# Fitting a nanobody to the edge of a DUF5615 domain

This site on the DUF5615 domain-containing protein from the Microgenomates group posed a mixed chemical problem. A strand offered backbone groups for hydrogen bonding, hydrophobic side chains lay beside it, and charges of both signs surrounded them. A binder had to cover the greasy surface without stranding a polar group away from water.

Target sequence: MSKNKSQQSKKEKFRLLLDSAFAKPEFFPKLRKKTNLAHMVHDYSMSPQAEDEEIYQKATKENRFVLTVNFKDFKKLVKKGRSGIIGIDSYLTNDQIDEFVSDFVSGKDSEDFIGKAIKI

Starting nanobody: QVQLVESGGGLVQAGGSLRLSCAASGFTFFGRNAGWYRQAPGKQRELVAAIIFPDPPEYGDSVKGRFTISRGNAKNTVYLQMNSLSVEDTAVYYCARVLGYDVTGGGPLLFDYWGQGTQVTVSS

Folding the sequences together gives this model.
């Protein structure tokens, strides 16, 4: 009866997958401290020309949210029970991305956002 | 450290206009989303206007065409211009920092900080 409460009080950190449009994870130091941050090319050796569906399927398999500047196309792929998608504006600098995404993930449980498309 | 301060509320006659301001400190509005909400006595808080940068602003159905949200990046301030006011616009108006929104869930705005609010009272 009481066994699950202590496990569920712990928030799950976001695990993020950067698509090929992004710089390497070391350019996002605040976000890297708050999340598990990986790059599709630099950490998974995926082709930079991989299609959006392939990227989404990889993110789902690796339990990662896709962080993307191509929100319009990725939101069409989102499915219940699979990876979530976080969209950001392509006009943002690396410092703004680092700050804004870090602000979003702070204090949140990533499990609440699985299968959702969030625009920041 | 993050702070939002609303100003510009007050008493105004029906048909009149009012401009609300929201000054931010501890962060910059440039490149960020922001919103105005209002709450009338006995009612739930409702969205009035939101800036979803760089997309066009969004407005609640009851204020479309009458209210305009804008920002003054040089002053780190977000504004709400309210025209053609009626008694139904009487409420406390709140500024909020908007982190984003959930497109899949019907689009509720996600926010983390609110101002204290400014009272707008429209007399007939």
């Amino acid at each position: 009866m009481s066994k699950n409460k202590s496990q569920q009080s712990k928030k799950e950190k976001f695990r993020l997958l950067l698509d090929s449009a992004f710089a390497k994870p070391e350019f996002f130091p605040k976000l890297r401290k708050k999340t598990n941050l990986a790059h599709m090319v630099h950490d998974y050796s995926m082709s930079p020309q991989a299609e959006d569906e392939e990227i989404y399927q990889k993110a789902t398999k690796e339990n990662r949210f896709v962080l993307t500047v191509n929100f319009k196309d990725f939101k069409k792929l989102v499915k219940k029970g699979r990876s979530g998608i976080i969209g950001i504006d392509s006009y943002l600098t690396n410092d703004q991305i680092d700050e804004f995404v870090s602000d979003f993930v702070s204090g949140k449980d990533s499990e609440d956002f699985i299968g959702k498309a969030i625009k920041i | 450290q993050v702070q939002l301060v609303e100003s510009g509320g007050g008493l105004v006659q029906a048909g009149g206009s009012l401009r609300l301001s929201c000054a931010a400190s501890g962060f910059t509005f440039f490149g960020r989303n922001a919103g105005w909400y209002r709450q009338a006595p006995g009612k739930q808080r409702e969205l009035v206007a939101a800036i979803i940068f760089p997309d066009p602003p969004e407005y609640g159905d009851s204020v479309k065409g009458r209210f305009t949200i804008s920002r003054g990046n040089a002053k780190n301030t977000v504004y709400l211009q309210m025209n053609s006011l009626s008694v139904e616009d009487t409420a406390v108006y709140y500024c909020a920092r908007v982190l984003g929104y959930d497109v899949t869930g019907g689009g509720p705005l996600l926010f983390d900080y609110w101002g204290q609010g400014t009272q707008v009272t429209v007399s007939s």

Numbering is sequential along each chain and follows no antibody scheme. All structures and binding effects here were computed, not measured, and may be mistaken.

At the start, binder CDR3 ran along the strand, with Y101 and V103 pairing backbone to backbone with target K119 and A117. Binder D102 formed a salt bridge with target K116. On the adjacent helix, target E99 and D103 paired with binder R32, and D103 also met binder R97. Each variant was compared with its parent, the best design up to that point.

## G100E

What G100E produced was much weaker predicted binding. This CDR3 glycine had only grazed target K119 and I120, and with glutamate the binder could not be placed reliably. A carboxylate probably fitted poorly so near the strand's hydrophobic side chains. The parent was kept.

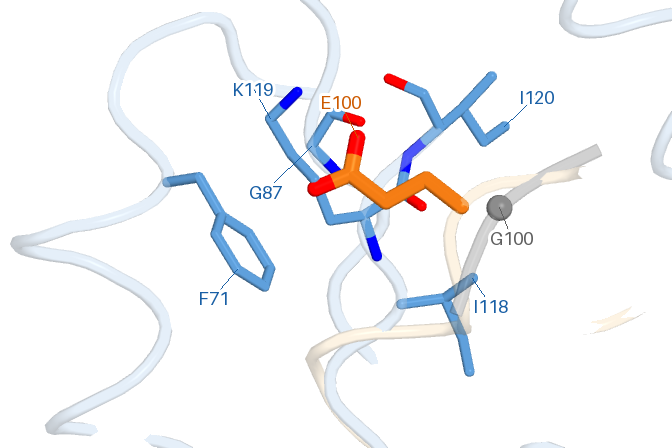
G100E laid onto the parent's pose, with the old residue gray, the new one orange, and target F71, I118, K119 and I120 blue. Here and below, any dashes link polar atoms that lie close in one sampled model; only those that persist from model to model count as bonds in the text.

## R32V/G100Y/T104L

With R32V/G100Y/T104L applied, predicted binding fell sharply, and the variant was dropped. No dependable pose emerged. Valine could not replace the salt bridges from binder R32 to target E99 and D103, nor leucine the hydrogen bond from binder T104 to the target A117 backbone. Tyrosine may also have been too large, but the effects could not be separated.

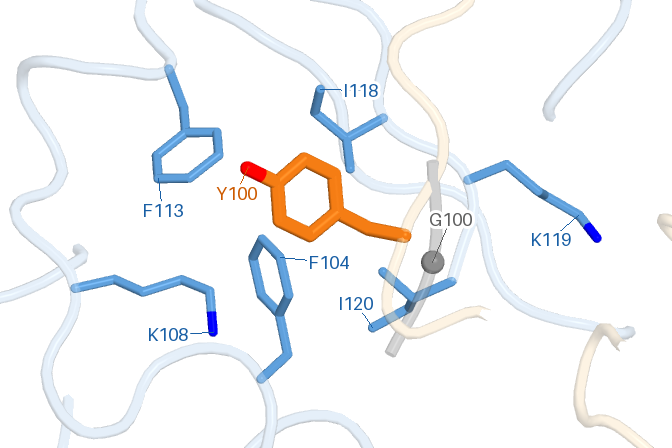
G100Y with target F104, F113, I118, K119 and I120.

## F53R

Checked in silico, F53R looked like an upgrade. The CDR2 phenylalanine had hardly engaged target D89 and K119. Arginine formed a salt bridge with D89, and its backbone hydrogen-bonded to K119. Giving that carboxylate a partner apparently outweighed the lost packing between binder D102 and target K116. This became the parent.

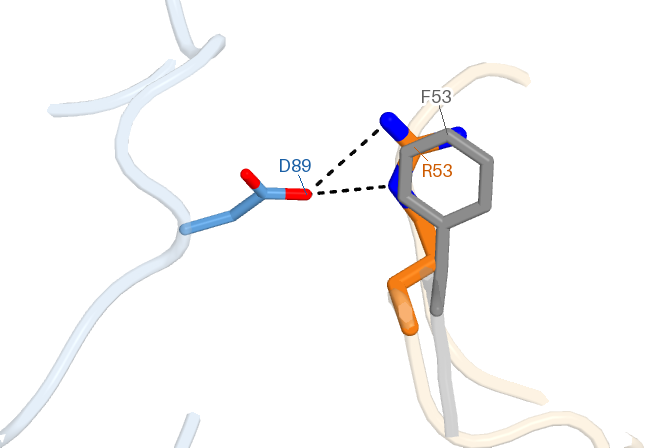
F53R with target D89.

## Y101Q/F111Q

Y101Q/F111Q produced tighter modelled binding and was carried forward. Binder Q101 kept the backbone pairing with target K119, which needs no aromatic ring, while position 111 had no lasting target contact before or after. Elsewhere, binder D55 gained a salt bridge to target K119 as binder R53 lost its hydrogen bond there, and binder V103 settled against target K75. The benefit seemed indirect and could not be assigned to either mutation.

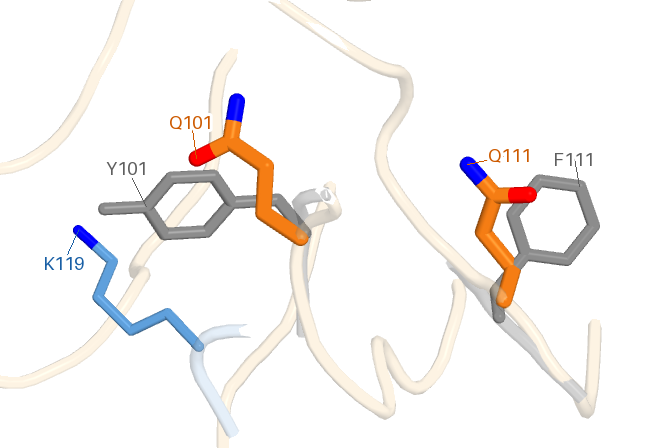
Y101Q/F111Q with target K119.

## F30S/G100A

With F30S/G100A applied, predicted binding was maintained. In CDR1, F30 had brushed target Q96 and F100, whereas S30 made a backbone hydrogen bond to Q96. Binder A100 reached target F104, which glycine had not. The new contacts brought no clear advantage, so the parent stayed.

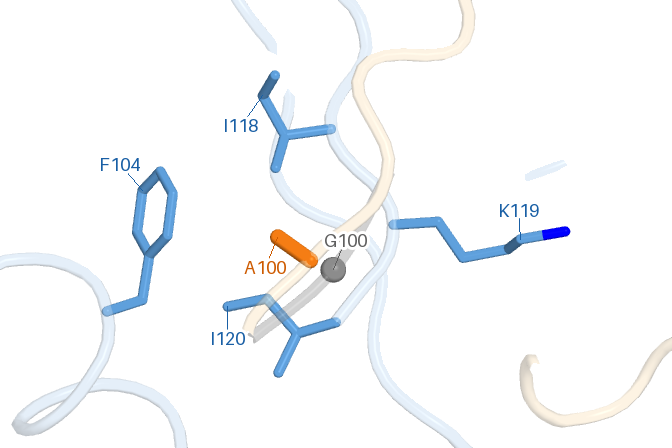
G100A with target F104, I118, K119 and I120.

## G100A

Checked in silico, G100A alone looked like a wash and was not kept. The methyl group again rested on target F104, while binder V103 left target K75. There seemed to be room for a small side chain, but little reward.

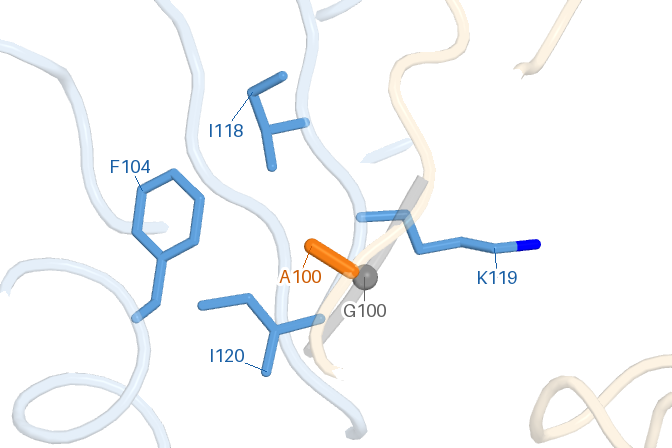
G100A beside target F104, I118, K119 and I120.

## P54G/L110I

What P54G/L110I produced was tighter predicted binding, making it the new parent. Binder position 54 traded a glancing contact with target D89 for one with Y91, and binder I110 lay against target I118 as leucine had. The larger change was at binder R53, which now packed against target Y91, L92 and F100, although binder V103 lost target K75. Removing the neighbouring proline may have let the arginine settle, but neither mutation was tested alone.

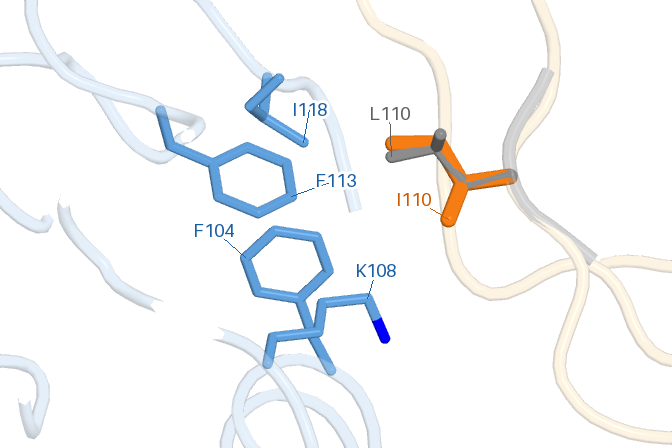
L110I with target F104, K108, F113 and I118.

## G100A/G105I/L109Y

With G100A/G105I/L109Y applied, binding was expected to stay about level. Binder A100 contacted target F104 and I120, while positions 105 and 109 still found no steady partner. Target K119 lost both its salt bridge to binder D55 and a backbone hydrogen bond from binder R53, present again in this parent, and sat near that arginine's like charge. Binder I110 also left target I118. Gains and losses may have cancelled, and the parent was retained.

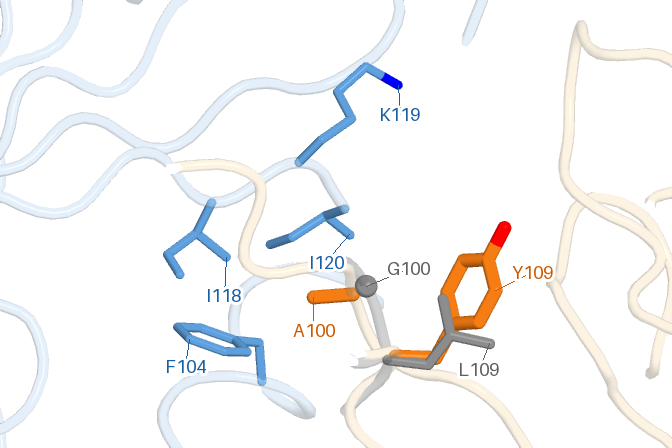
G100A/L109Y with target F104, I118, K119 and I120.

## D102W

Checked in silico, D102W looked like a downgrade and was discarded. The CDR3 aspartate had paired with target K116 and leaned on I118. Tryptophan spread over target F113, K116 and I118 but gave up the salt bridge. Binder D55 also lost target K119, and binder T104 came off K116. Added hydrophobic surface apparently did not repay the lost charge pairing.

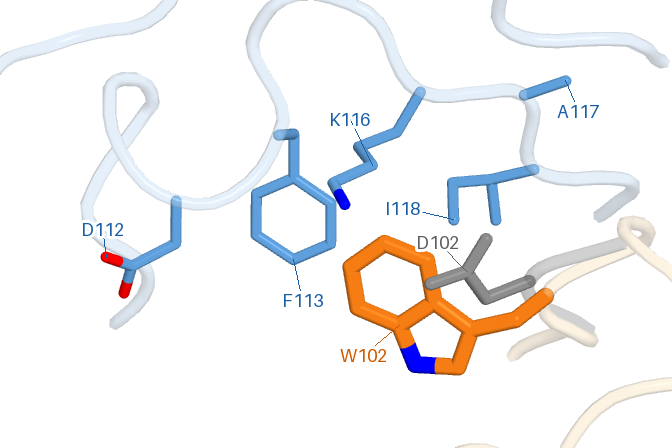
D102W with target D112, F113, K116, A117 and I118.

## E58K/G100A

E58K/G100A left computed binding essentially unaltered, and the parent stood. Position 58 in CDR2 had no stable target contact with either charge. Binder A100 met target F104 and I120, but binder I110 again lost target I118.

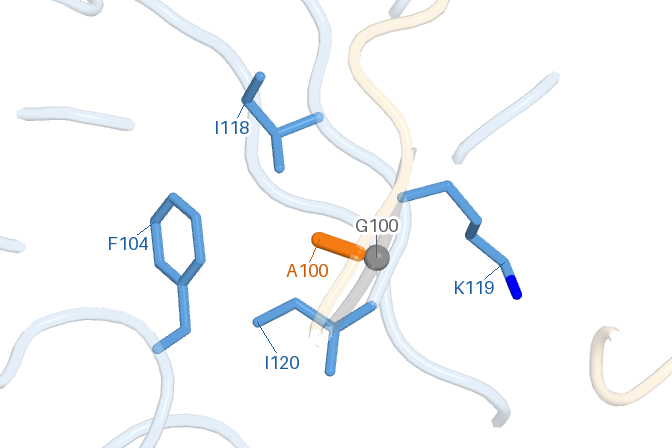
G100A among target F104, I118, K119 and I120.

## Q101Y/P108A

With Q101Y/P108A applied, predicted binding was reduced. The pose shifted: binder Y101 lay against target F71 and K75, and its backbone paired with A117 instead of K119. Binder position 108 remained uninvolved. In CDR1, T28 and F29 gained packing on the target helix, but R32 lost target F100 and its salt bridges to E99 and D103, plausibly the main cost. Tyrosine had supported the original pairing in the starting design, so the shift probably depended on the surrounding mutations or the missing proline. Neither change was kept.

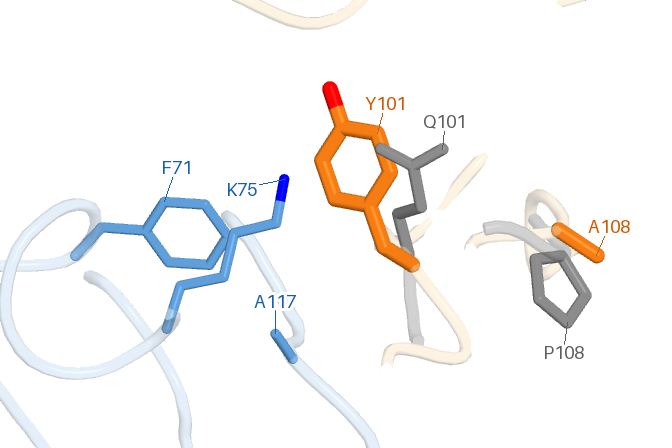
Q101Y/P108A, with the parent laid onto the new pose, beside target F71, K75 and A117.

## G100A on the P54G/L110I parent

Checked in silico on this parent, G100A again looked neutral, and glycine stayed. Binder A100 gained target F104 and I120 while binder I110 lost target I118, showing that alanine alone was enough to cause this exchange.

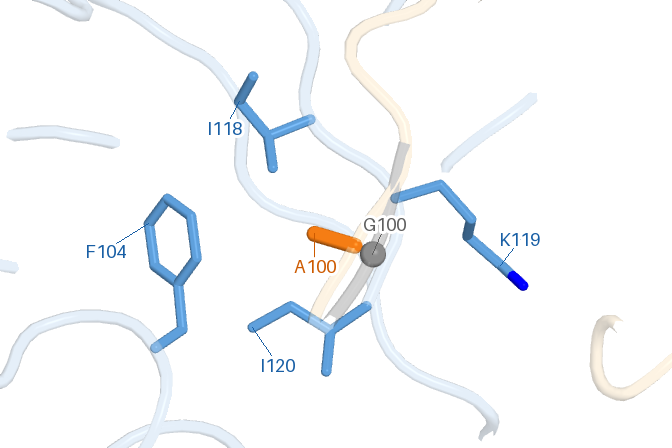
G100A near target F104, I118, K119 and I120.

## F30S

F30S produced no appreciable change in predicted binding and was set aside. The binder's phenylalanine had skimmed target Q96 and F100, and serine skimmed only F100. The ring seemed to contribute little.

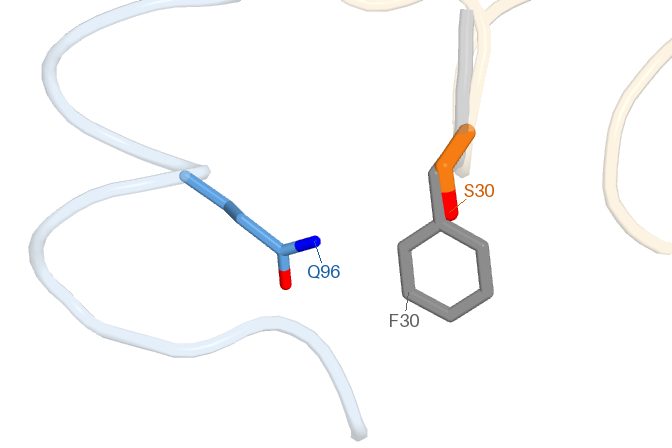
F30S with target Q96.

## N33H/I110R

With N33H/I110R applied, modelled binding was greatly reduced, so the parent remained. Binder H33 pressed against target I120, which asparagine had scarcely reached. Binder R110 exchanged target I118 for F113 and brought its positive charge close to target K116. Target K119 also lost its bonds to binder R53 and D55. Arginine on a hydrophobic patch edged by lysine was a likely culprit, though histidine could have contributed.

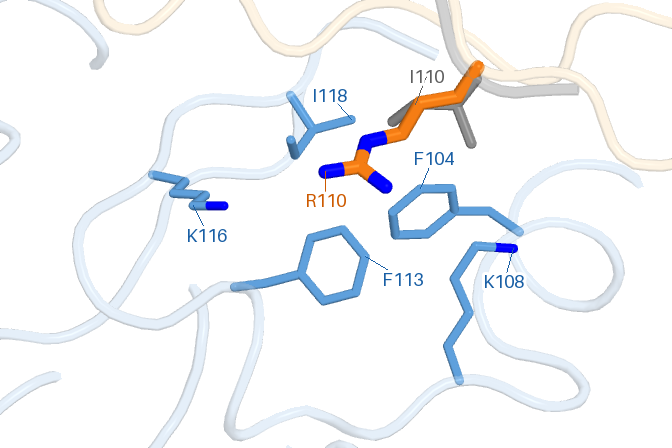
I110R with target F104, K108, F113, K116 and I118.

## F30S/A34M/P108E

Checked in silico, F30S/A34M/P108E looked like an upgrade and was kept. Binder S30 replaced the ring's faint contacts with a backbone hydrogen bond to target Q96. Nearby, binder T28 hydrogen-bonded to target E99 through both backbone and side chain, and packed against target F100, which binder R53 released. Binder positions 34 and 108 made no persistent target contact before or after. Since F30S alone had been neutral, one or both probably helped indirectly, perhaps by reshaping a loop.

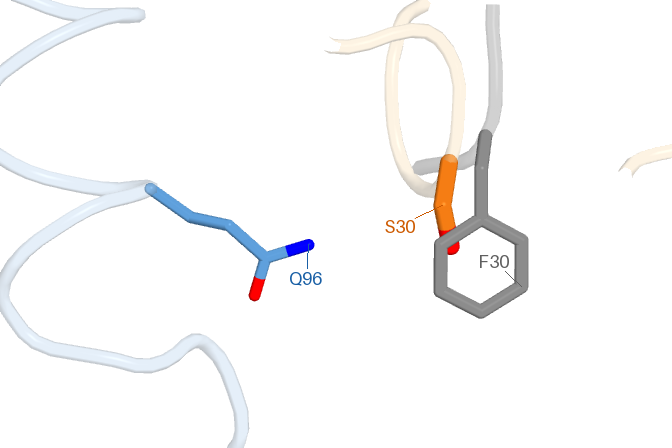
F30S beside target Q96.

## What this target wants from a binder

The best design carried F30S/A34M/F53R/P54G/Y101Q/P108E/L110I/F111Q. It was predicted to bind far better than the start, with a confidently modelled interface.

Final sequence: QVQLVESGGGLVQAGGSLRLSCAASGFTFSGRNMGWYRQAPGKQRELVAAIIRGDPPEYGDSVKGRFTISRGNAKNTVYLQMNSLSVEDTAVYYCARVLGQDVTGGGELIQDYWGQGTQVTVSS

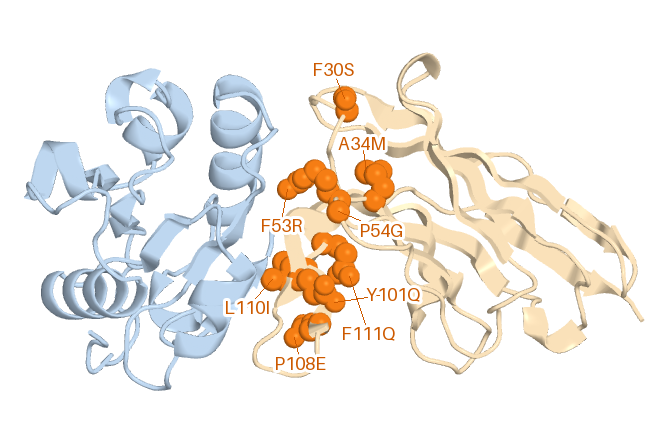
The final complex, with the target pale blue, the binder pale orange and side chains differing from the start as orange spheres.

The predictions favored a CDR3 paired with the target strand, through the backbones of binder Q101 and V103 and the hydroxyl of T104. Aliphatic side chains suited the hydrophobic surface: binder L99 on target F104, V103 on target F71, and I110 on target I118.

Around this core they favored complementary charges. Binder R32 and R97 met the acidic helix and binder R53 met target D89, while binder D55 and D102 answered target K119 and K116. Small polar residues at binder positions 28 and 30 added hydrogen bonds to the helix. Only F53R was shown to help alone; the other gains came in combinations.

The predictions favored keeping binder position 100 small, with glycine and alanine about equal. They argued against glutamate there, against trading the D102 salt bridge for aromatic bulk and, less certainly, against a positive charge at binder position 110 or changes that cost R32 its acidic partners.